Engineer: The target is the CRISPR system Cms protein Csm2 from Chromatiaceae: MDLSRVRFGANLEAQLFNEVAQRCAKTISESNQRCNKPSQLRRFYDELLMWVAKVEQAPERFAEYRPFILMLNAKAAYAKGRDLVDANFVALLNHCLRQAEDAKTLGQVKLFLEAFLGFYKAERPREN

The starting binder is an antibody Fv, numbered sequentially along each chain: VH: QVQLVQSGAEVKKPGASVKVSCKASGYFYTLFIINWMRQAPGQGLEWMGWIPNKNGETTYADKFQGRVTFTLDTSISTAYMELSRLRSDDTAVYYCARMLDFKGLTWFYKWGQGTLVTVSS VL: DVVMTQSPLSLPVTLGQPASISCRSSQSVLSSMVVDLLHWYLQKPGQSPQLLIYLVSAQFWGVPDRFSGSGSGTDFTLKISRVEAEDVGVYYCMQTLQLPYTFGQGTKLEIK

Predicted starting complex, target first:
């Protein structure tokens, strides 16, 4: 899976929250039909939203929250071991989360995953 | 930043004891398990055991059972490793590390800078 | 005890070239949660070990894209797609399935 265009920081690609997110959604929707149900992927986004809210309230405490934000990768590995998500979703999530360095980049990761899930629902519309 | 800061280098004679401290920063200390490792000069890493912060039992690797004691002072977020009856082959850099645990999935998240203990006559 | 065997033990590499490090465990490191408990650390000269890859393939914070982990069961691989000068050091694999936790012997990566 090509993640080279999924980049966060000071200079965002204009298509990051559009074409780039859509391509990721298409790739993951096609990678394994037995897993990656939209509801399973949304659970990771919902937990990320909680951390985004905590960081927004106290950006100076980001370093204290970071290990628990990165623990989402262990939760994804756990879900993969139970055939709920596949290696492509785990790779996407890891690639996004390892770029979260502060409140700003965490917010960009949140916006990307929000766009991704929007396109993903369109790719698998008959599933919950 | 979240860090583990260890006490300074020590020089000891055979038969003595050494106590190494490992101070953790941050408010989420209760979610970490402190592991202790050592590395003899020019050699690989060896696990010595762990101490949980709250519920659970301290575990020592068999090789060190009876000579090593781990303690924790939660009021100052500091873990201690004490090794007694020192021998020259106990000369090593001693490391503490924080371990994260999610439903039995474990990994070392952060290591202290290391403490050189030299045992010589 | 679970014995972790790394290959090679010495890895001289030309800058910009790929590198691959193998780690083999004497028995499975697959947890009951169907996740292999295998991790990779780098110890740069004069420094403590730092986490690179955990749970086989999850990259830790700040780890460059050129590092990747793979494998299952007893056979695991760390790959560096293009070696850079800051990659010099000793690489260790580690298992956390069974006590005592054990490390590979280390792979010393050097620039030719």
């Amino acid at each position: 899976m090509d993640l080279s265009r999924v980049r966060f920081g000071a200079n965002l690609e204009a298509q990051l929250f559009n074409e780039v997110a859509q391509r990721c959604a298409k790739t993951i929707s096609e990678s394994n039909q037995r897993c990656n149900k939209p509801s399973q992927l949304r659970r990771f986004y919902d937990e990320l939203l909680m951390w985004v809210a905590k960081v927004e309230q106290a950006p100076e405490r980001f370093a204290e929250y970071r290990p628990f934000i990165l623990m989402l990768n262990a939760k994804a590995a756990y879900a993969k071991g139970r055939d709920l998500v596949d290696a492509n979703f785990v790779a996407l999530l890891n690639h996004c989360l390892r770029q979260a360095e502060d409140a700003k980049t965490l917010g960009q990761v949140k916006l990307f995953l929000e766009a991704f899930l929007g396109f993903y629902k369109a790719e698998r519309p008959r599933e919950n | 930043q979240v860090q583990l800061v260890q006490s300074g280098a020590e020089v000891k004679k055979p038969g003595a004891s050494v106590k190494v401290s490992c101070k953790a920063s941050g408010y989420f200390y209760t979610l970490f398990i402190i592991n202790w490792m050592r590395q003899a000069p020019g050699q690989g890493l060896e696990w010595m055991g762990w101490i949980p912060n709250k519920n659970g039992e301290t575990t020592y690797a068999d090789k060190f059972q009876g000579r090593v004691t781990f303690t924790l002072d939660t009021s100052i977020s500091t873990a201690y490793m004490e090794l007694s009856r020192l021998r020259s082959d106990d000369t090593a850099v001693y490391y503490c590390a924080r371990m994260l645990d999610f439903k039995g999935l474990t990994w070392f998240y952060k290591w202290g800078q290391g403490t050189l203990v030299t045992v010589s006559s | 005890d679970v014995v972790m065997t790394q290959s090679p033990l010495s890895l001289p590499v030309t800058l910009g070239q790929p590198a691959s490090i193998s780690c083999r465990s004497s028995q499975s490191v697959l947890s009951s949660m169907v996740v292999d408990l295998l991790h990779w650390y780098l110890q740069k000269p004069g420094q403590s070990p730092q986490l690179l890859i955990y749970l086989v393939s999850a990259q830790f914070w700040g780890v460059p894209d050129r590092f990747s982990g793979s494998g299952s069961g007893t056979d695991f691989t760390l790959k560096i797609s293009r070696v850079e000068a800051e990659d010099v050091g000793v690489y260790y694999c580690m298992q956390t399935l069974q006590l005592p936790y054990t490390f590979g012997q280390g792979t010393k990566l050097e620039i030719k």

How does it sit?

Analyst: It lies across a largely helical surface. The VH CDR3 loop covers target Pro67, Met71, Ala74, Lys75 and Tyr78. VL CDR1 meets target Ala77, Tyr78 and Gly81, while VL CDR2 and nearby framework reach target Leu70, Asn73, Asn94 and Arg98. All structures and outcomes here are computed, not measured.

Engineer: VH Leu31 rests against target Phe68. What does L31Y mean for engagement?

Analyst: Much weaker engagement is predicted than for the parent, meaning the best design so far. No reliable pose emerges, but tyrosine may be too bulky or polar for the space leucine occupies.

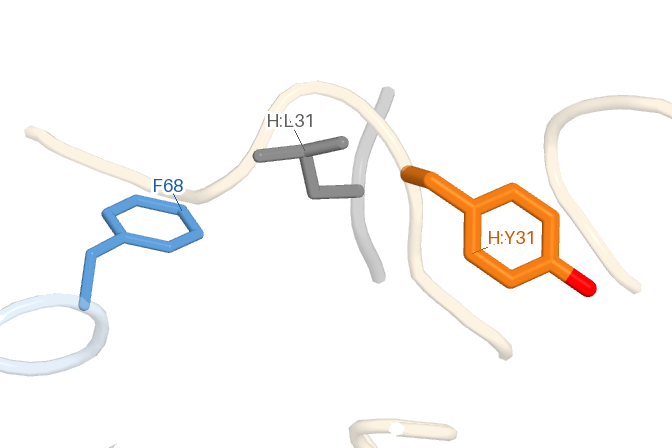
VH L31Y beside target Phe68, with the old side chain gray, the new one orange and the target blue. Here and below, any dashes link polar atoms that lie close in one sampled model; the description keeps to bonds found in a majority of the models.

Engineer: VL Trp61 touches target Arg66, Arg98 and Glu101. Where does W61D stand against the parent?

Analyst: Far behind in predicted binding, with no dependable placement. An acid might seem suited to two arginines, but aspartate probably cannot replace the broad surface that tryptophan lays against their side chains.

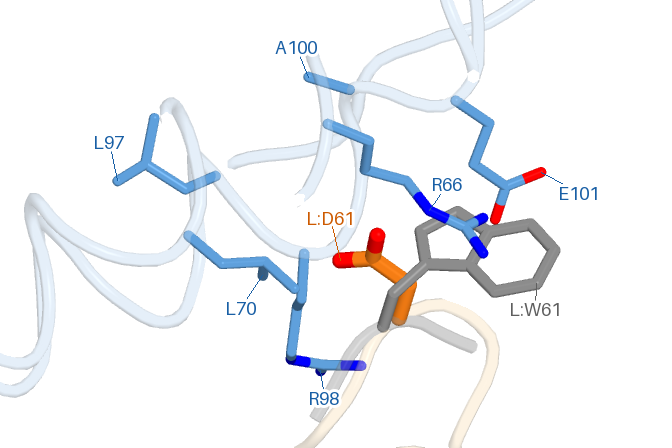
VL W61D with target residues including Arg66, Arg98 and Glu101.

Engineer: VH Lys103 lies against target Tyr78. How does the K103E design bind?

Analyst: Much more weakly, by prediction, and its position is uncertain. Lysine can offer an aromatic ring a long hydrocarbon stem and a positive charge, so shortening the stem or reversing the charge could be responsible.

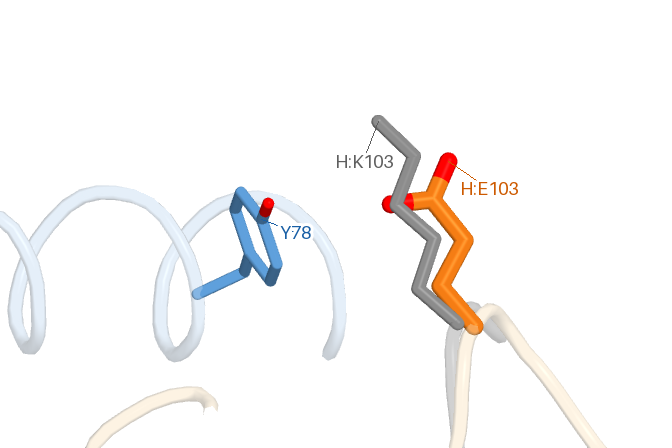
VH K103E next to target Tyr78.

Engineer: VH Phe108 has no steady contact with the target. Does F108S make the binder less effective?

Analyst: Yes, far less effective in the prediction, with no settled pose. Target contacts don't explain this. The phenylalanine may support the CDR3 loop or the pairing of VH with VL.

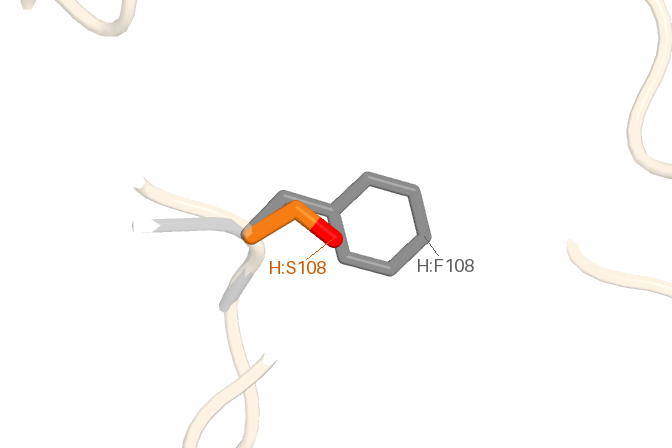
VH F108S, with no target residue close enough to show.

Engineer: VL Phe60 contacts target Leu70. Is binding increased, decreased or unchanged by F60D?

Analyst: Predicted binding is greatly decreased, and the complex is poorly defined. Putting a charge against leucine likely sacrifices hydrophobic packing and adds the cost of stripping water from aspartate.

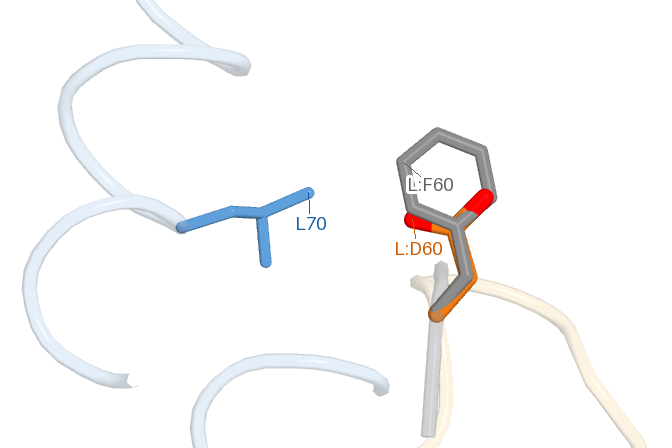
VL F60D beside target Leu70.

Engineer: VH Phe102 spans target Met71, Ala74, Lys75 and Tyr78, and VH Trp107 touches target Ala74. What's the effect of F102W with W107I?

Analyst: Strongly negative for computed binding, leaving no trustworthy pose. Enlarging one aromatic and removing another may spoil the loop's fit, though this pair alone cannot assign the blame.

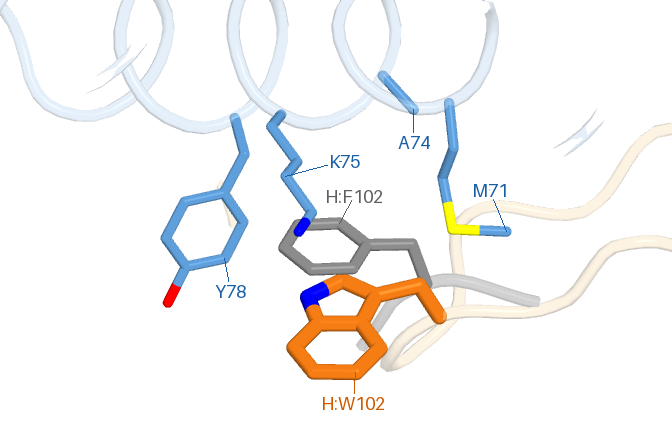
VH F102W with target Met71, Ala74, Lys75 and Tyr78.

Engineer: VL Val35 sits on target Ala77. What do you predict for V35S?

Analyst: Probably much weaker engagement. The new contacts are unresolved, but serine is smaller and more polar, so it may give up a snug nonpolar fit against alanine.

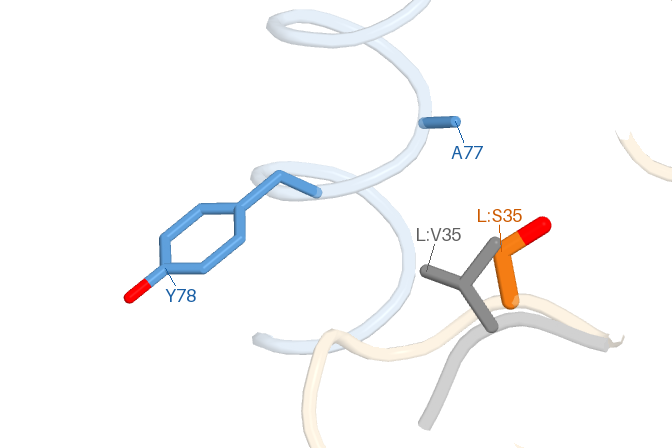
VL V35S near target Ala77 and Tyr78.

Engineer: VL Met33 leans on target Tyr78. Where does M33D stand?

Analyst: Ahead in predicted binding, so it becomes the parent. VL Asp33 only grazes target Gly81, while VL Val34 gains contact with target Tyr78. Aspartate may be more comfortable facing water, letting its neighbor settle against the ring.

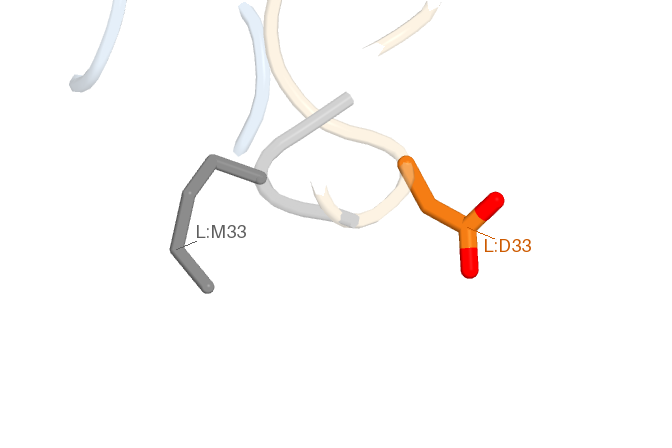
VL M33D, with no target residue near enough to draw.

Engineer: Back to VL Trp61, against target Arg66, Arg98 and Glu101. How does W61K bind compared with this parent?

Analyst: It is expected to bind far more weakly, and has no convincing pose. Since both charges fare badly here, losing the large aromatic surface is the likeliest common cause.

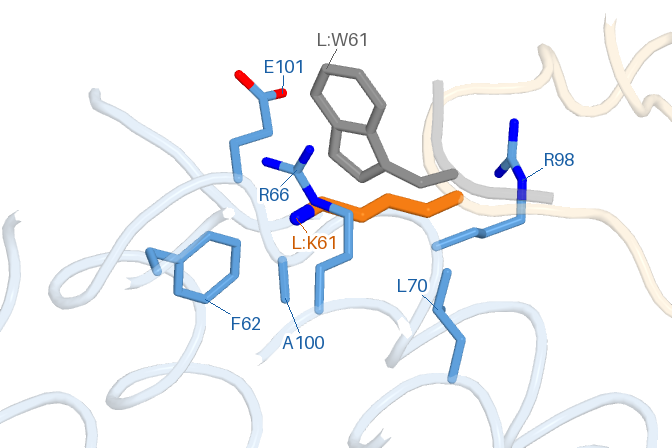
VL W61K with target residues including Arg66, Leu70, Arg98 and Glu101.

Engineer: VL Gln59 touches and hydrogen-bonds to target Arg98, and its backbone bonds to target Asn94. Does Q59L make the binder less effective?

Analyst: No, about equally effective by prediction, so the parent keeps glutamine. Leucine retains the backbone bond and the packing but loses the hydrogen bond to target Arg98. That bond may contribute little, or leucine's packing may compensate.

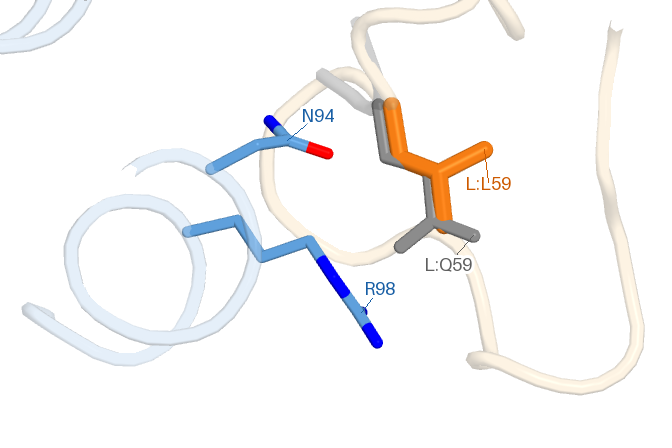
VL Q59L beside target Asn94 and Arg98.

Engineer: VH Trp107 covers target Ala74. How would you classify W107I alone?

Analyst: Modelled binding is sharply decreased, with no clear placement. This mutation is therefore damaging even without VH F102W. Isoleucine probably lacks the reach and flat face needed to cover so small a target residue.

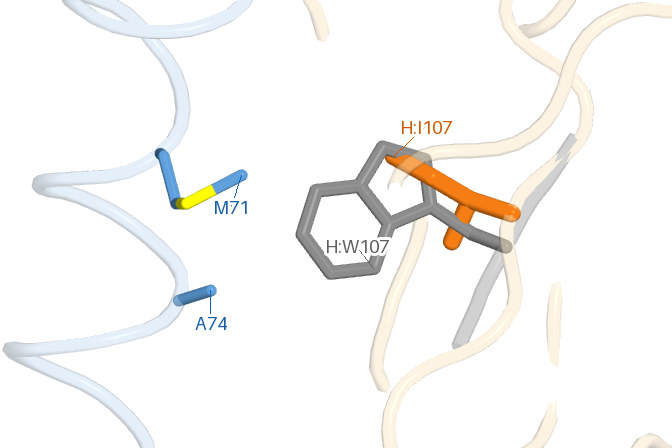
VH W107I near target Met71 and Ala74.

Engineer: In this parent, VH Phe102 touches target Met71, Lys75 and Tyr78. Briefly, what's the effect of F102T?

Analyst: Very negative for predicted binding. The pose is uncertain, but a short threonine is unlikely to bridge successive helical turns as the phenyl ring does.

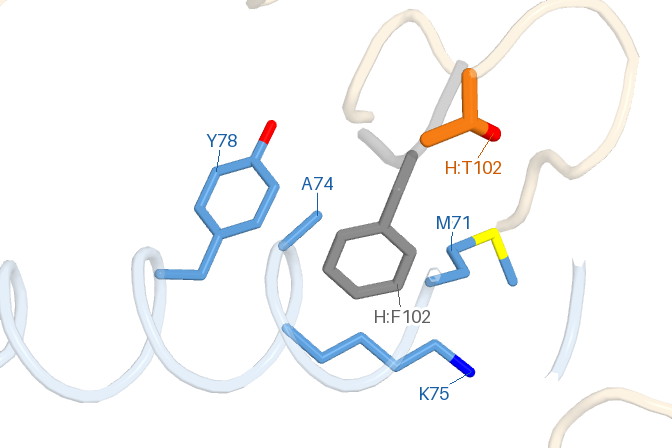
VH F102T with target Met71, Ala74, Lys75 and Tyr78.

Engineer: VH Leu100 nestles against target Pro67 and Met71. What follows for engagement with L100I?

Analyst: Much weaker engagement is expected, with no reliable arrangement of the complex. The two residues have the same size and similar hydrophobicity, which suggests that shape matters. Branching nearer the backbone may disturb the packing or the loop.

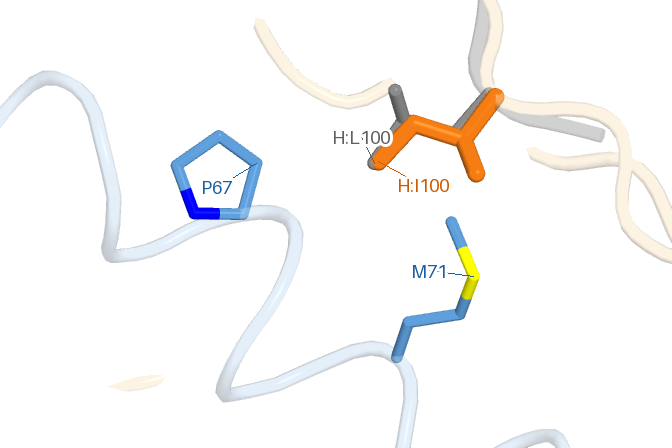
VH L100I beside target Pro67 and Met71.

Engineer: VH Thr30 makes no lasting target contact, and VL Val34 touches target Tyr78 and Gly81. Where does a design with VH T30F and VL V34K stand?

Analyst: Ahead of the parent in computed binding, and both mutations carry forward. VH Phe30 also lacks steady contact. VL Lys34 keeps target Gly81, while VL Asp33 takes over the contact with target Tyr78. The VL loop may sit better this way, but neither mutation can be credited separately.

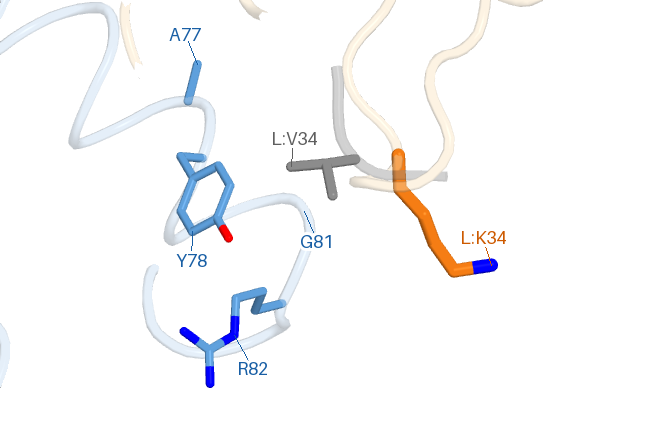
VL V34K with target Ala77, Tyr78, Gly81 and Arg82.

Engineer: VH Lys103 still lies on target Tyr78. How does K103D compare with the parent?

Analyst: It is predicted to bind much more weakly, and cannot be placed with confidence. As with glutamate, a shorter, negatively charged side chain seems a poor substitute for lysine along that ring.

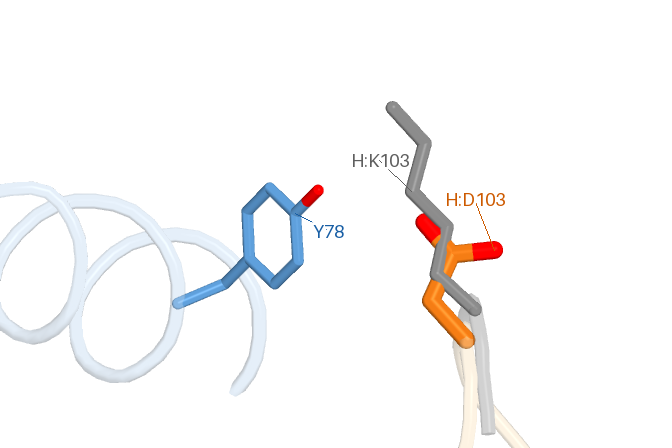
VH K103D next to target Tyr78.

Engineer: VL Leu55 meets target Ala74. Does L55Y leave the binder less effective?

Analyst: Yes, far less effective as modelled, without a credible pose. VH Trp107 also sits on that alanine, so tyrosine may overcrowd a closely packed spot.

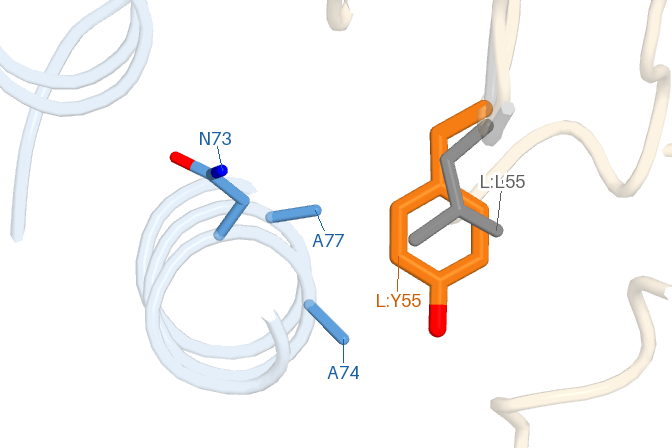
VL L55Y near target Asn73, Ala74 and Ala77.

Engineer: VL Ala58 just brushes target Asn94. Is binding increased, decreased or unchanged with A58L?

Analyst: Predicted binding is increased, and the mutation is kept. Leucine packs against target Asn73 and Asn94, plausibly filling space that alanine leaves open. In exchange, VH Leu31 loses target Phe68, and VL Tyr54 loses its packing on target Asn73 and its hydrogen bond to the target Leu70 backbone.

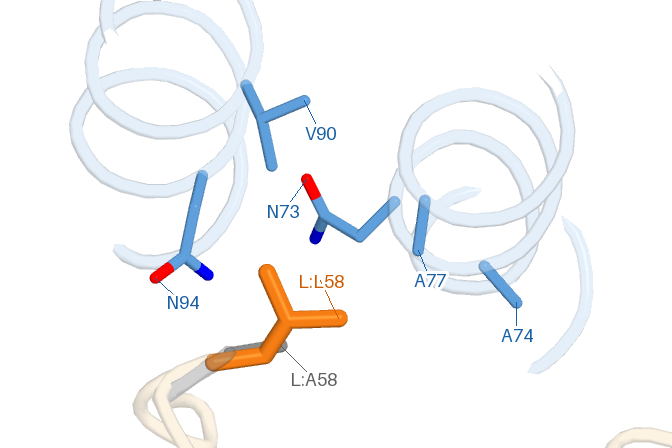
VL A58L with target residues including Asn73, Val90 and Asn94.

Engineer: Which design is best overall?

Analyst: The one carrying VH T30F with VL M33D, V34K and A58L. It ranks far above the start in predicted binding, and its interface is modelled with confidence. Its sequence is: VH: QVQLVQSGAEVKKPGASVKVSCKASGYFYFLFIINWMRQAPGQGLEWMGWIPNKNGETTYADKFQGRVTFTLDTSISTAYMELSRLRSDDTAVYYCARMLDFKGLTWFYKWGQGTLVTVSS VL: DVVMTQSPLSLPVTLGQPASISCRSSQSVLSSDKVDLLHWYLQKPGQSPQLLIYLVSLQFWGVPDRFSGSGSGTDFTLKISRVEAEDVGVYYCMQTLQLPYTFGQGTKLEIK

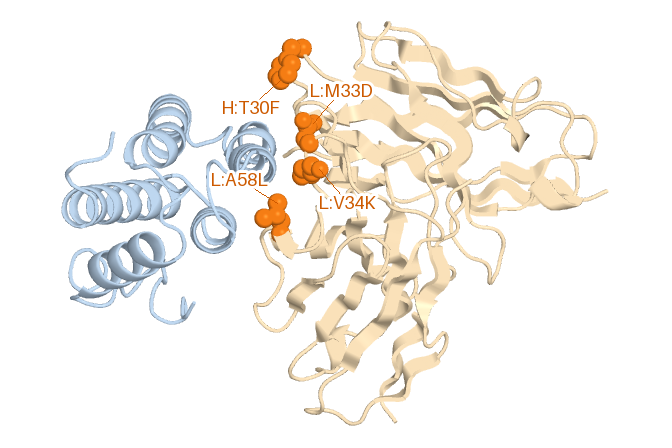
The final complex, with the target pale blue, the binder pale orange and the mutated side chains as orange spheres.

Engineer: What does this target want from a binder?

Analyst: The predictions favor closely fitted nonpolar side chains along target Pro67 to Tyr78. That means leucine at VH 100 and VL 55, phenylalanine at VH 102 and VL 60, and tryptophan at VH 107, with VH Lys103 against target Tyr78. In the final model, VH Phe28 also covers target Glu64, Tyr65 and Phe68.

Around target Asn94 and Arg98, they favor VL Trp61 and Leu58, with either glutamine or leucine at VL 59. VL Asp65 forms salt bridges to target Arg7 and Arg98, though no mutation tests them. Charged residues are accepted at VL 33 and 34, near target Gly81.

They disfavor charges replacing the VL aromatics, acids at VH 103, smaller residues at VH 102 and 107, isoleucine at VH 100, and tyrosine at VH 31 or VL 55. Serine is also disfavored at VL 35 and at VH 108, where phenylalanine seems to matter without steadily touching the target.